Q: The target is a DUF1987 domain-containing protein from a Bacteroidales bacterium: MKDLRIEGTKYTPEIIFDCTNKHFSISGNSRPENADAFFKEVFNWFEINGEEVMKLDAVGLIIDLEYFNSSSSKQILNILYKLEYLNPNNTVIKWYYDDEDEEILDAGKEFEEVTSLSFEFHKKR

The starting binder is a nanobody, numbered sequentially along its chain: QVQLVESGGGLVQAGGSLRLSCAASGSITRIAEMGWYRQAPGKQRELVAAILLRRFIEYADSVKGRFTISRDNAKNTVYLQMNSLKPGDTAVYYCNLEILAFPGNEEYWGQGTQVTVSS

Folding the sequences together gives this model.
Amino acid sequence: MKDLRIEGTKYTPEIIFDCTNKHFSISGNSRPENADAFFKEVFNWFEINGEEVMKLDAVGLIIDLEYFNSSSSKQILNILYKLEYLNPNNTVIKWYYDDEDEEILDAGKEFEEVTSLSFEFHKKR
Amino acid sequence: QVQLVESGGGLVQAGGSLRLSCAASGSITRIAEMGWYRQAPGKQRELVAAILLRRFIEYADSVKGRFTISRDNAKNTVYLQMNSLKPGDTAVYYCNLEILAFPGNEEYWGQGTQVTVSS
């Protein structure tokens, strides 16, 4: 059983997927030069750990991004669809947004509209 | 089982405008991203513009401010409005559609439409 741990940088998010501790988060900023290449490790993790994700009684995915570009938006949506397929009934997307950043909130609302996942919208202080 | 048909290409003078259309047909269950790529002779295919859902739009730097991508989800159609055309915009333009699906996404390409910009 292996967790996914990617350290964040100025341009790429911190990513933690830990089934043992039931901690799932994507945080920071996402503007990688090649979003497909950066997120490939995330999708490889789903390939290896998908059955374990299916068995979880709770998946709370924290999305706490100050910024993400259009190519990252596609990767985020793909991650949401993976969770929708693997564990739709026990997955909650915890979408964090700064009160001053209507674009982050609006993006989360659009992702909620196109998925069947439960969302919680958390205003940051 | 998805087909993409591009239209709207042709010959135009520099400074002119063209509007490309790409209609998707077939078994379309969910469309996540539609876009336009172009390929000039001897060059690699490059992104021109892409739109994910309704709001996530990306443009190549070389076309920002001149080209506008839009989509009509009811018609499964994506458009590229090309203004202030330059000879360097001459290329075959390809429509691309990506359907998000499990276990993997499905990607489709049109056959291409020629855009030629004369000086």

A: All structures and binding changes here are computed predictions, not experimental observations.

Q: The first step is Pro103Arg in the binder's CDR3 loop, where proline grazes target Lys82. What is the net effect on binding?

A: Essentially none is predicted, so the incumbent, the best design so far, stays. Arginine also just grazes Lys82. Binder Phe102 gains a backbone hydrogen bond to that lysine while binder Asn105 loses its bond to target Asn78, perhaps an even trade.

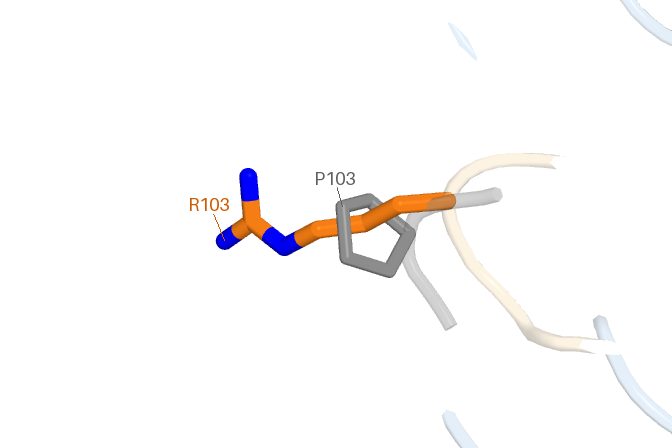
Pro103Arg is shown with the old side chain gray and the new one orange; target residues, blue in other close-ups, are too distant to appear. The close-ups each come from a single predicted structure, whose polar contacts are dashed; some don't hold up in repeat predictions, and the text doesn't count them.

Q: In CDR2, Phe56 lies against target Phe68, Ser73, Ala107 and Phe111, with a backbone hydrogen bond to Ser70. Is binding lower or higher after Phe56Tyr?

A: Lower, by prediction. Tyrosine touches Phe68, Ser70 and Ser73 but loses Ala107, Phe111 and the hydrogen bond. Its hydroxyl probably fits poorly in this largely nonpolar pocket.

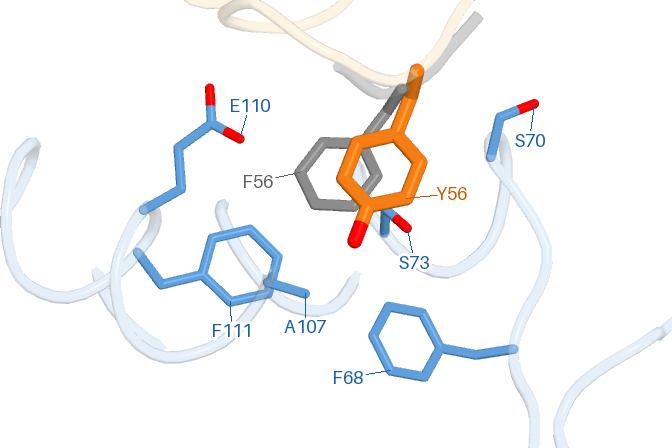
Phe56Tyr is shown with target Phe68, Ser70, Ser73, Ala107, Glu110 and Phe111.

Q: Ile57 in CDR2 brushes target Ser70. Which way does binding move with Ile57Leu?

A: Neither way appreciably in the model, so isoleucine stays. Leucine makes the same glancing contact, which suggests that neither side chain contributes much.

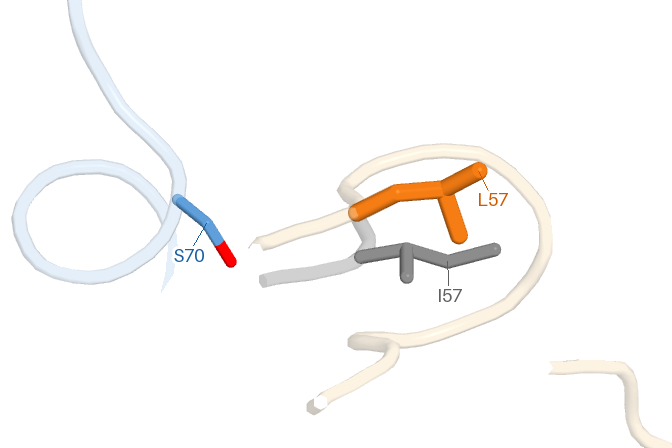
Ile57Leu is shown beside target Ser70.

Q: Leu53 in CDR2 contacts target Leu77, Glu110, Phe111 and Val114, while Asn105 in CDR3 hydrogen-bonds to target Asn78. Does Leu53Val/Asn105Arg lose affinity?

A: Yes, a loss is predicted. The shorter valine no longer reaches Leu77, and arginine finds no stable partner. Binder Arg54 also loses its backbone hydrogen bond to Glu110, and binder Leu100 its contact with Leu77. Either mutation, or both, could be responsible.

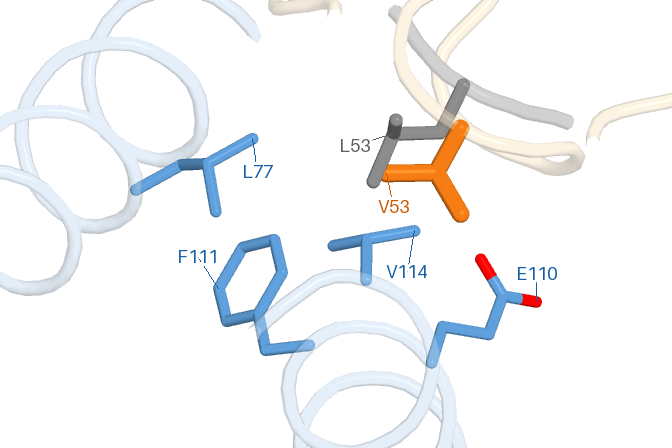
Leu53Val is shown with target Leu77, Glu110, Phe111 and Val114.

Q: Phe102 in CDR3 rests against target Lys82 and Tyr85. How would you describe the impact of Phe102His?

A: Positive, the model predicts, and this becomes the incumbent. Histidine keeps both contacts, and binder Arg30 gains a hydrogen bond to the backbone of target Val114. A more polar ring may better suit a spot beside a charged lysine.

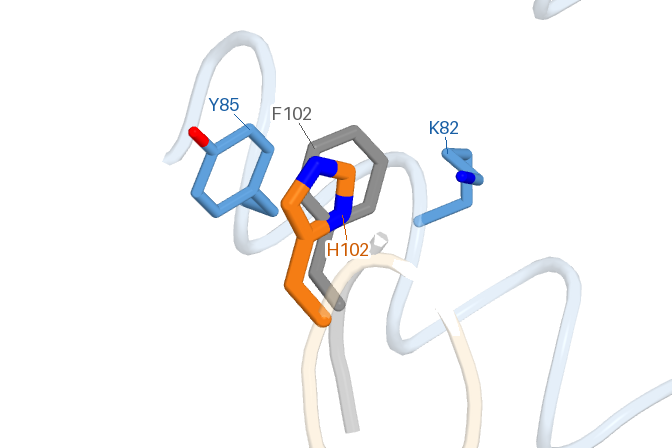
Phe102His is shown with target Lys82 and Tyr85.

Q: Ala101 in CDR3 only skims target Tyr81. Should I expect Ala101Trp to boost binding?

A: No, expect a decline. Tryptophan makes no lasting target contact, and binder Arg30 loses its bond to target Val114. The added bulk may disturb the loop while offering nothing in return.

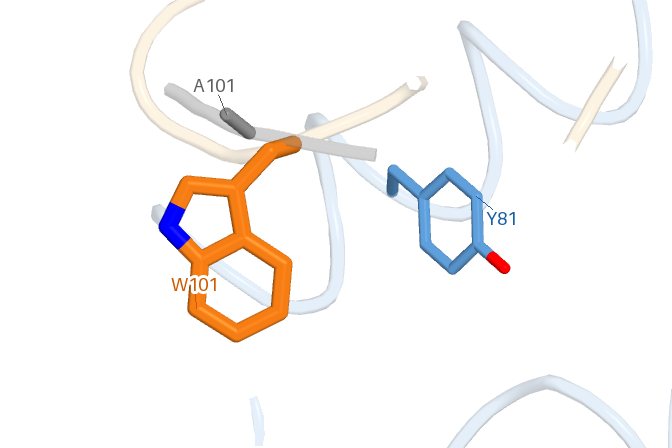
Ala101Trp is shown near target Tyr81.

Q: Leu100 in CDR3 now touches target Leu77 and Tyr81. What is the net effect of Leu100Thr?

A: A net loss in predicted binding. Threonine keeps only Tyr81. Binder Arg54 gains a salt bridge to target Glu110, but binder Arg30 loses its bond to Val114, and binder Leu53 and Arg55 stop packing against Leu77 and Glu110, respectively. A small polar residue probably covers this hydrophobic patch too thinly.

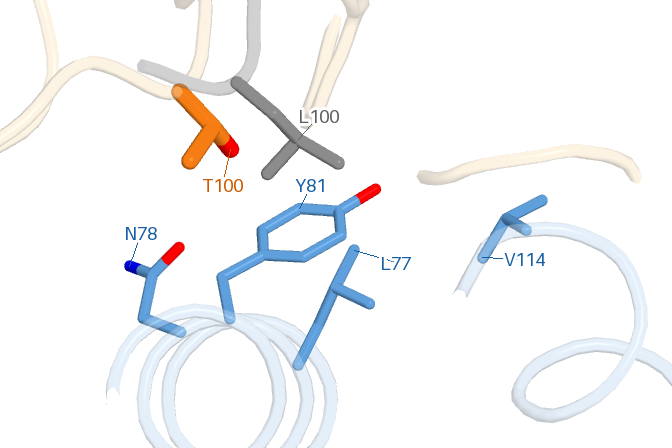
Leu100Thr is shown with target Leu77, Asn78, Tyr81 and Val114.

Q: Arg54 in CDR2 forms a salt bridge with target Glu113, and meets target Glu110 through packing and a backbone hydrogen bond. Is binding lower or higher after Arg54Ile?

A: It is computed to be lower. Isoleucine retains only a faint contact with Glu110. This acidic stretch of helix appears to favor a long, positively charged partner.

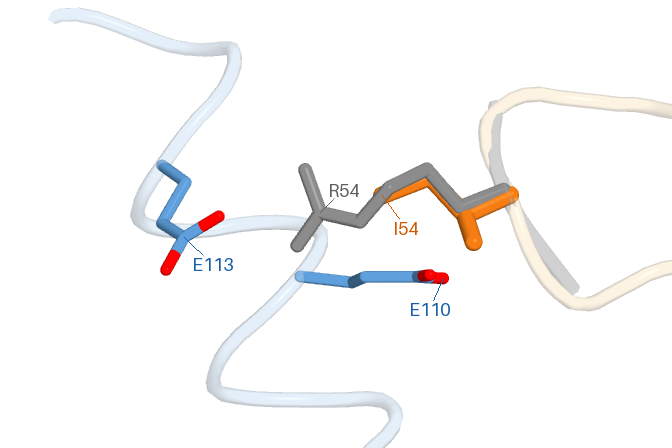
Arg54Ile is shown with target Glu110 and Glu113.

Q: In CDR2, Leu52 touches target Ser73, Lys74 and Leu77, and Leu53 touches target Leu77, Glu110, Phe111 and Val114. In which direction does Leu52Ile/Leu53Ile take binding?

A: Upward in the prediction, so both mutations join the incumbent. Ile52 contacts target Ser70 and Lys74, Ile53 keeps leucine's partners, and binder Phe56 adds packing against Ser70. Isoleucine branches closer to the backbone and may settle the loop, though this step cannot divide the credit.

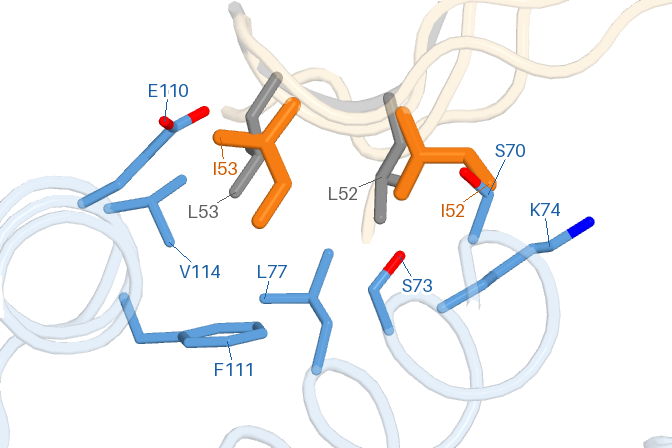
Leu52Ile/Leu53Ile is shown with target Ser70, Ser73, Lys74, Leu77, Glu110, Phe111 and Val114.

Q: Binder Leu100 still sits against target Leu77 and Tyr81. Does Leu100Phe lose affinity?

A: No, it gains predicted affinity and becomes the incumbent. Phenylalanine gives up Leu77 but spans target Tyr81, Lys82 and Tyr85, probably because a broad ring covers this helix face well.

Elsewhere in the binder, Ile31 gains a backbone hydrogen bond to Tyr81, while Glu33 and Arg55 add packing against target Lys74 and Ala107, respectively. Binder Arg30 loses its bond to target Val114, and target Ser70 loses its packing with binder Ile52 and a backbone hydrogen bond with binder Ile57.

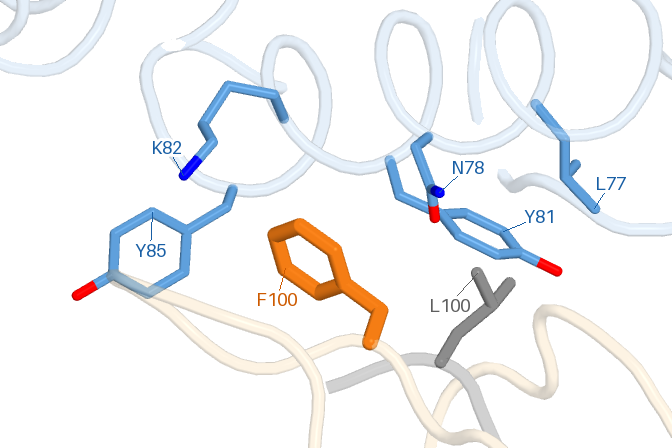
Leu100Phe is shown with target Leu77, Asn78, Tyr81, Lys82 and Tyr85.

Q: Binder Ile52 now leans only on target Lys74. What impact does the reversion Ile52Leu have?

A: A strongly negative one is predicted, even though leucine touches more of the target: Ser73, Lys74 and Leu77. Binder Phe56 loses its packing against target Ser70, while binder Arg55 gains a backbone hydrogen bond to target Glu110. Ile52 thus matters in this incumbent, perhaps by shaping the loop.

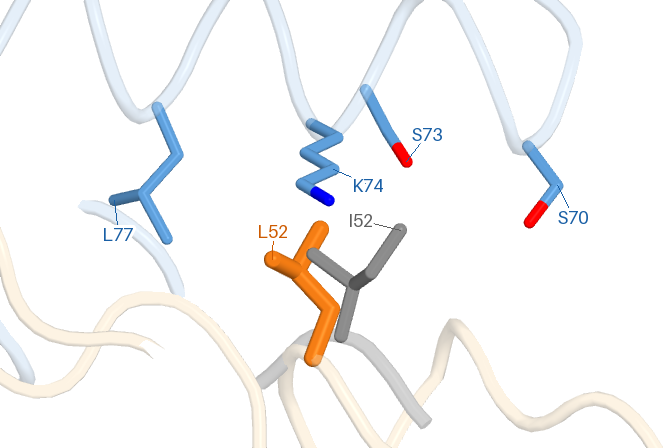
Ile52Leu is shown with target Ser70, Ser73, Lys74 and Leu77.

Q: His102 in CDR3 now hydrogen-bonds to target Lys82 and rests against Tyr85. Should I expect a boost from His102Trp?

A: No, expect little change, so histidine stays. Tryptophan spreads over target Phe46, Glu47, Gly50, Lys82, Tyr85 and Leu86. Binder Pro103 also reaches Glu47, and binder Arg55 gains a backbone bond to target Glu110. The wider contact may merely offset histidine's lost hydrogen bond.

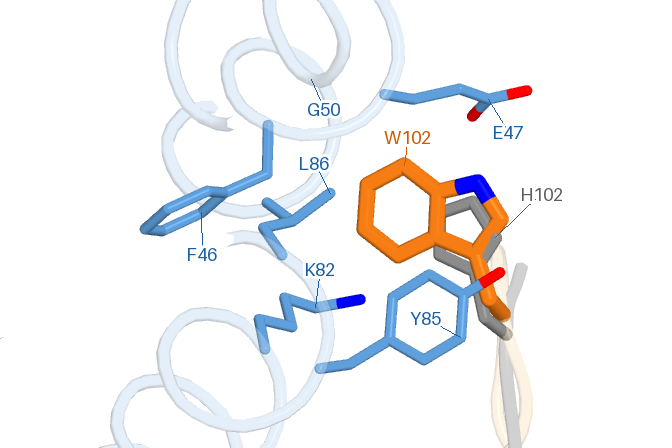
His102Trp is shown with target Phe46, Glu47, Gly50, Lys82, Tyr85 and Leu86.

Q: Ile31 in CDR1 makes a backbone hydrogen bond to target Tyr81. What is the net effect of Ile31Trp?

A: A net loss in modelled binding. That bond survives, and binder Arg55 gains a backbone bond to target Glu110, so the contacts do not explain the decline.

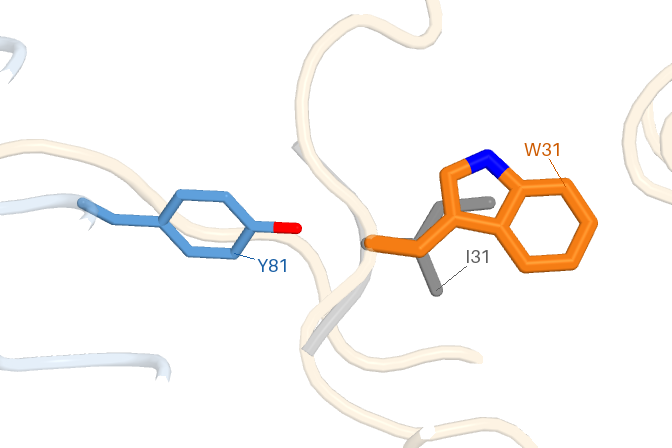
Ile31Trp is shown beside target Tyr81.

Q: Returning to binder Ile52, which contacts target Lys74, is binding lower or higher after Ile52Gln?

A: Far lower, the model predicts. Glutamine still touches Lys74, and binder Arg55 again gains its backbone bond to target Glu110, so no lost contact accounts for it. Since leucine also fares badly, isoleucine's shape probably matters beyond its hydrophobicity.

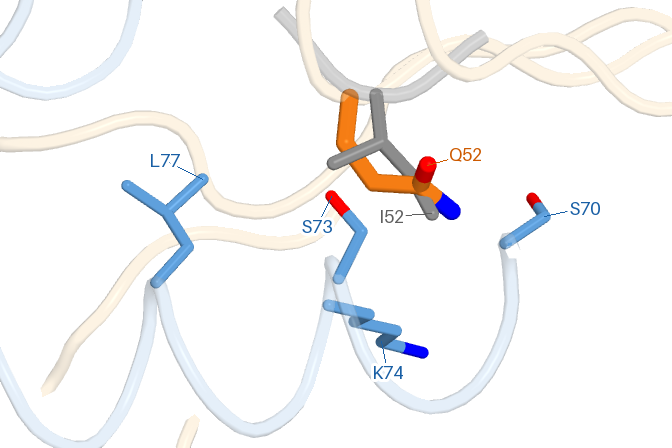
Ile52Gln is shown with target Ser70, Ser73, Lys74 and Leu77.

Q: Binder Phe100 covers target Tyr81, Lys82 and Tyr85. Which way does Phe100Asn move binding?

A: Downward, by prediction. Asparagine keeps Tyr81 and hydrogen-bonds to target Asn78, but leaves Lys82 and Tyr85. As with threonine, a small polar side chain seems a poor substitute for broad nonpolar contact.

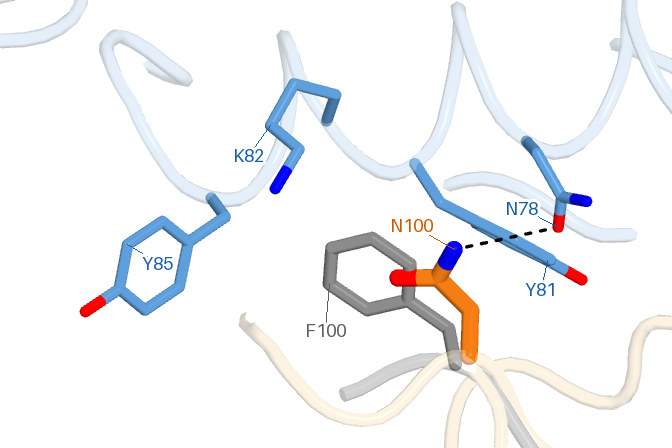
Phe100Asn is shown with target Asn78, Tyr81, Lys82 and Tyr85.

Q: Binder His102 has its hydrogen bond to target Lys82 and its contact with Tyr85. Does His102Gln lose affinity?

A: No, predicted affinity is about the same, and the incumbent stays. Glutamine keeps both interactions and also lies against Lys82, although binder Pro103 loses a backbone bond to that lysine. A ring seems unnecessary here.

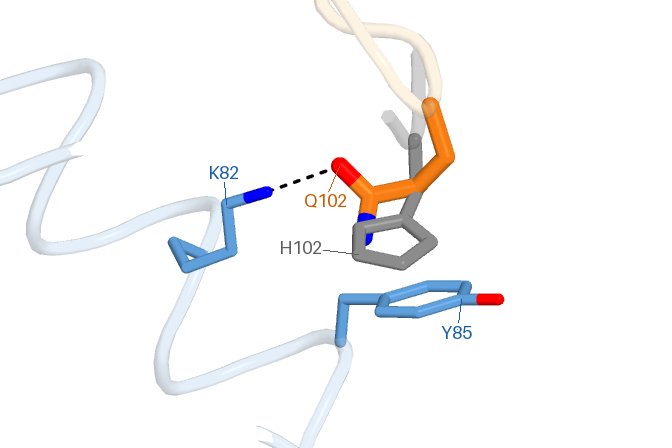
His102Gln is shown with target Lys82 and Tyr85.

Q: Which design is best overall?

A: The one carrying Leu52Ile/Leu53Ile/Leu100Phe/Phe102His. It is predicted to bind far better than the start, with a confidently modelled interface.

Its sequence is: QVQLVESGGGLVQAGGSLRLSCAASGSITRIAEMGWYRQAPGKQRELVAAIIIRRFIEYADSVKGRFTISRDNAKNTVYLQMNSLKPGDTAVYYCNLEIFAHPGNEEYWGQGTQVTVSS

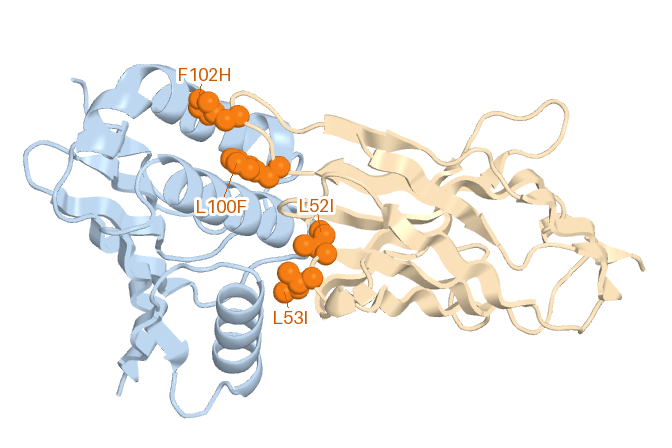
The final complex is shown with the target pale blue, the binder pale orange and the side chains that differ from the start as orange spheres.

Q: What does this target want from a binder?

A: The predictions favor closely fitted hydrophobic side chains bordered by complementary charges. In CDR2, that means isoleucine at 52, Ile53 against target Leu77, Phe111 and Val114, and Phe56 against target Phe68, Ala107 and Phe111. In CDR3, they favor a large nonpolar ring at 100, across target Tyr81, Lys82 and Tyr85. Position 102 is more permissive: histidine beats phenylalanine, and glutamine and tryptophan, which also carry a polar group, roughly match histidine.

Around this core, binder Arg54 pairs with target Glu113, and binder Arg55 with target Glu103, Asp106 and Glu110. Binder Arg30 pairs with target Glu84, and binder Glu33 and Glu98 with target Lys74. Of these charges, only Arg54 is tested by mutation.

The predictions disfavor leucine or glutamine at binder position 52 most strongly. They also argue against isoleucine at 54, tyrosine at 56, small polar residues at 100, and tryptophan at 31 or 101.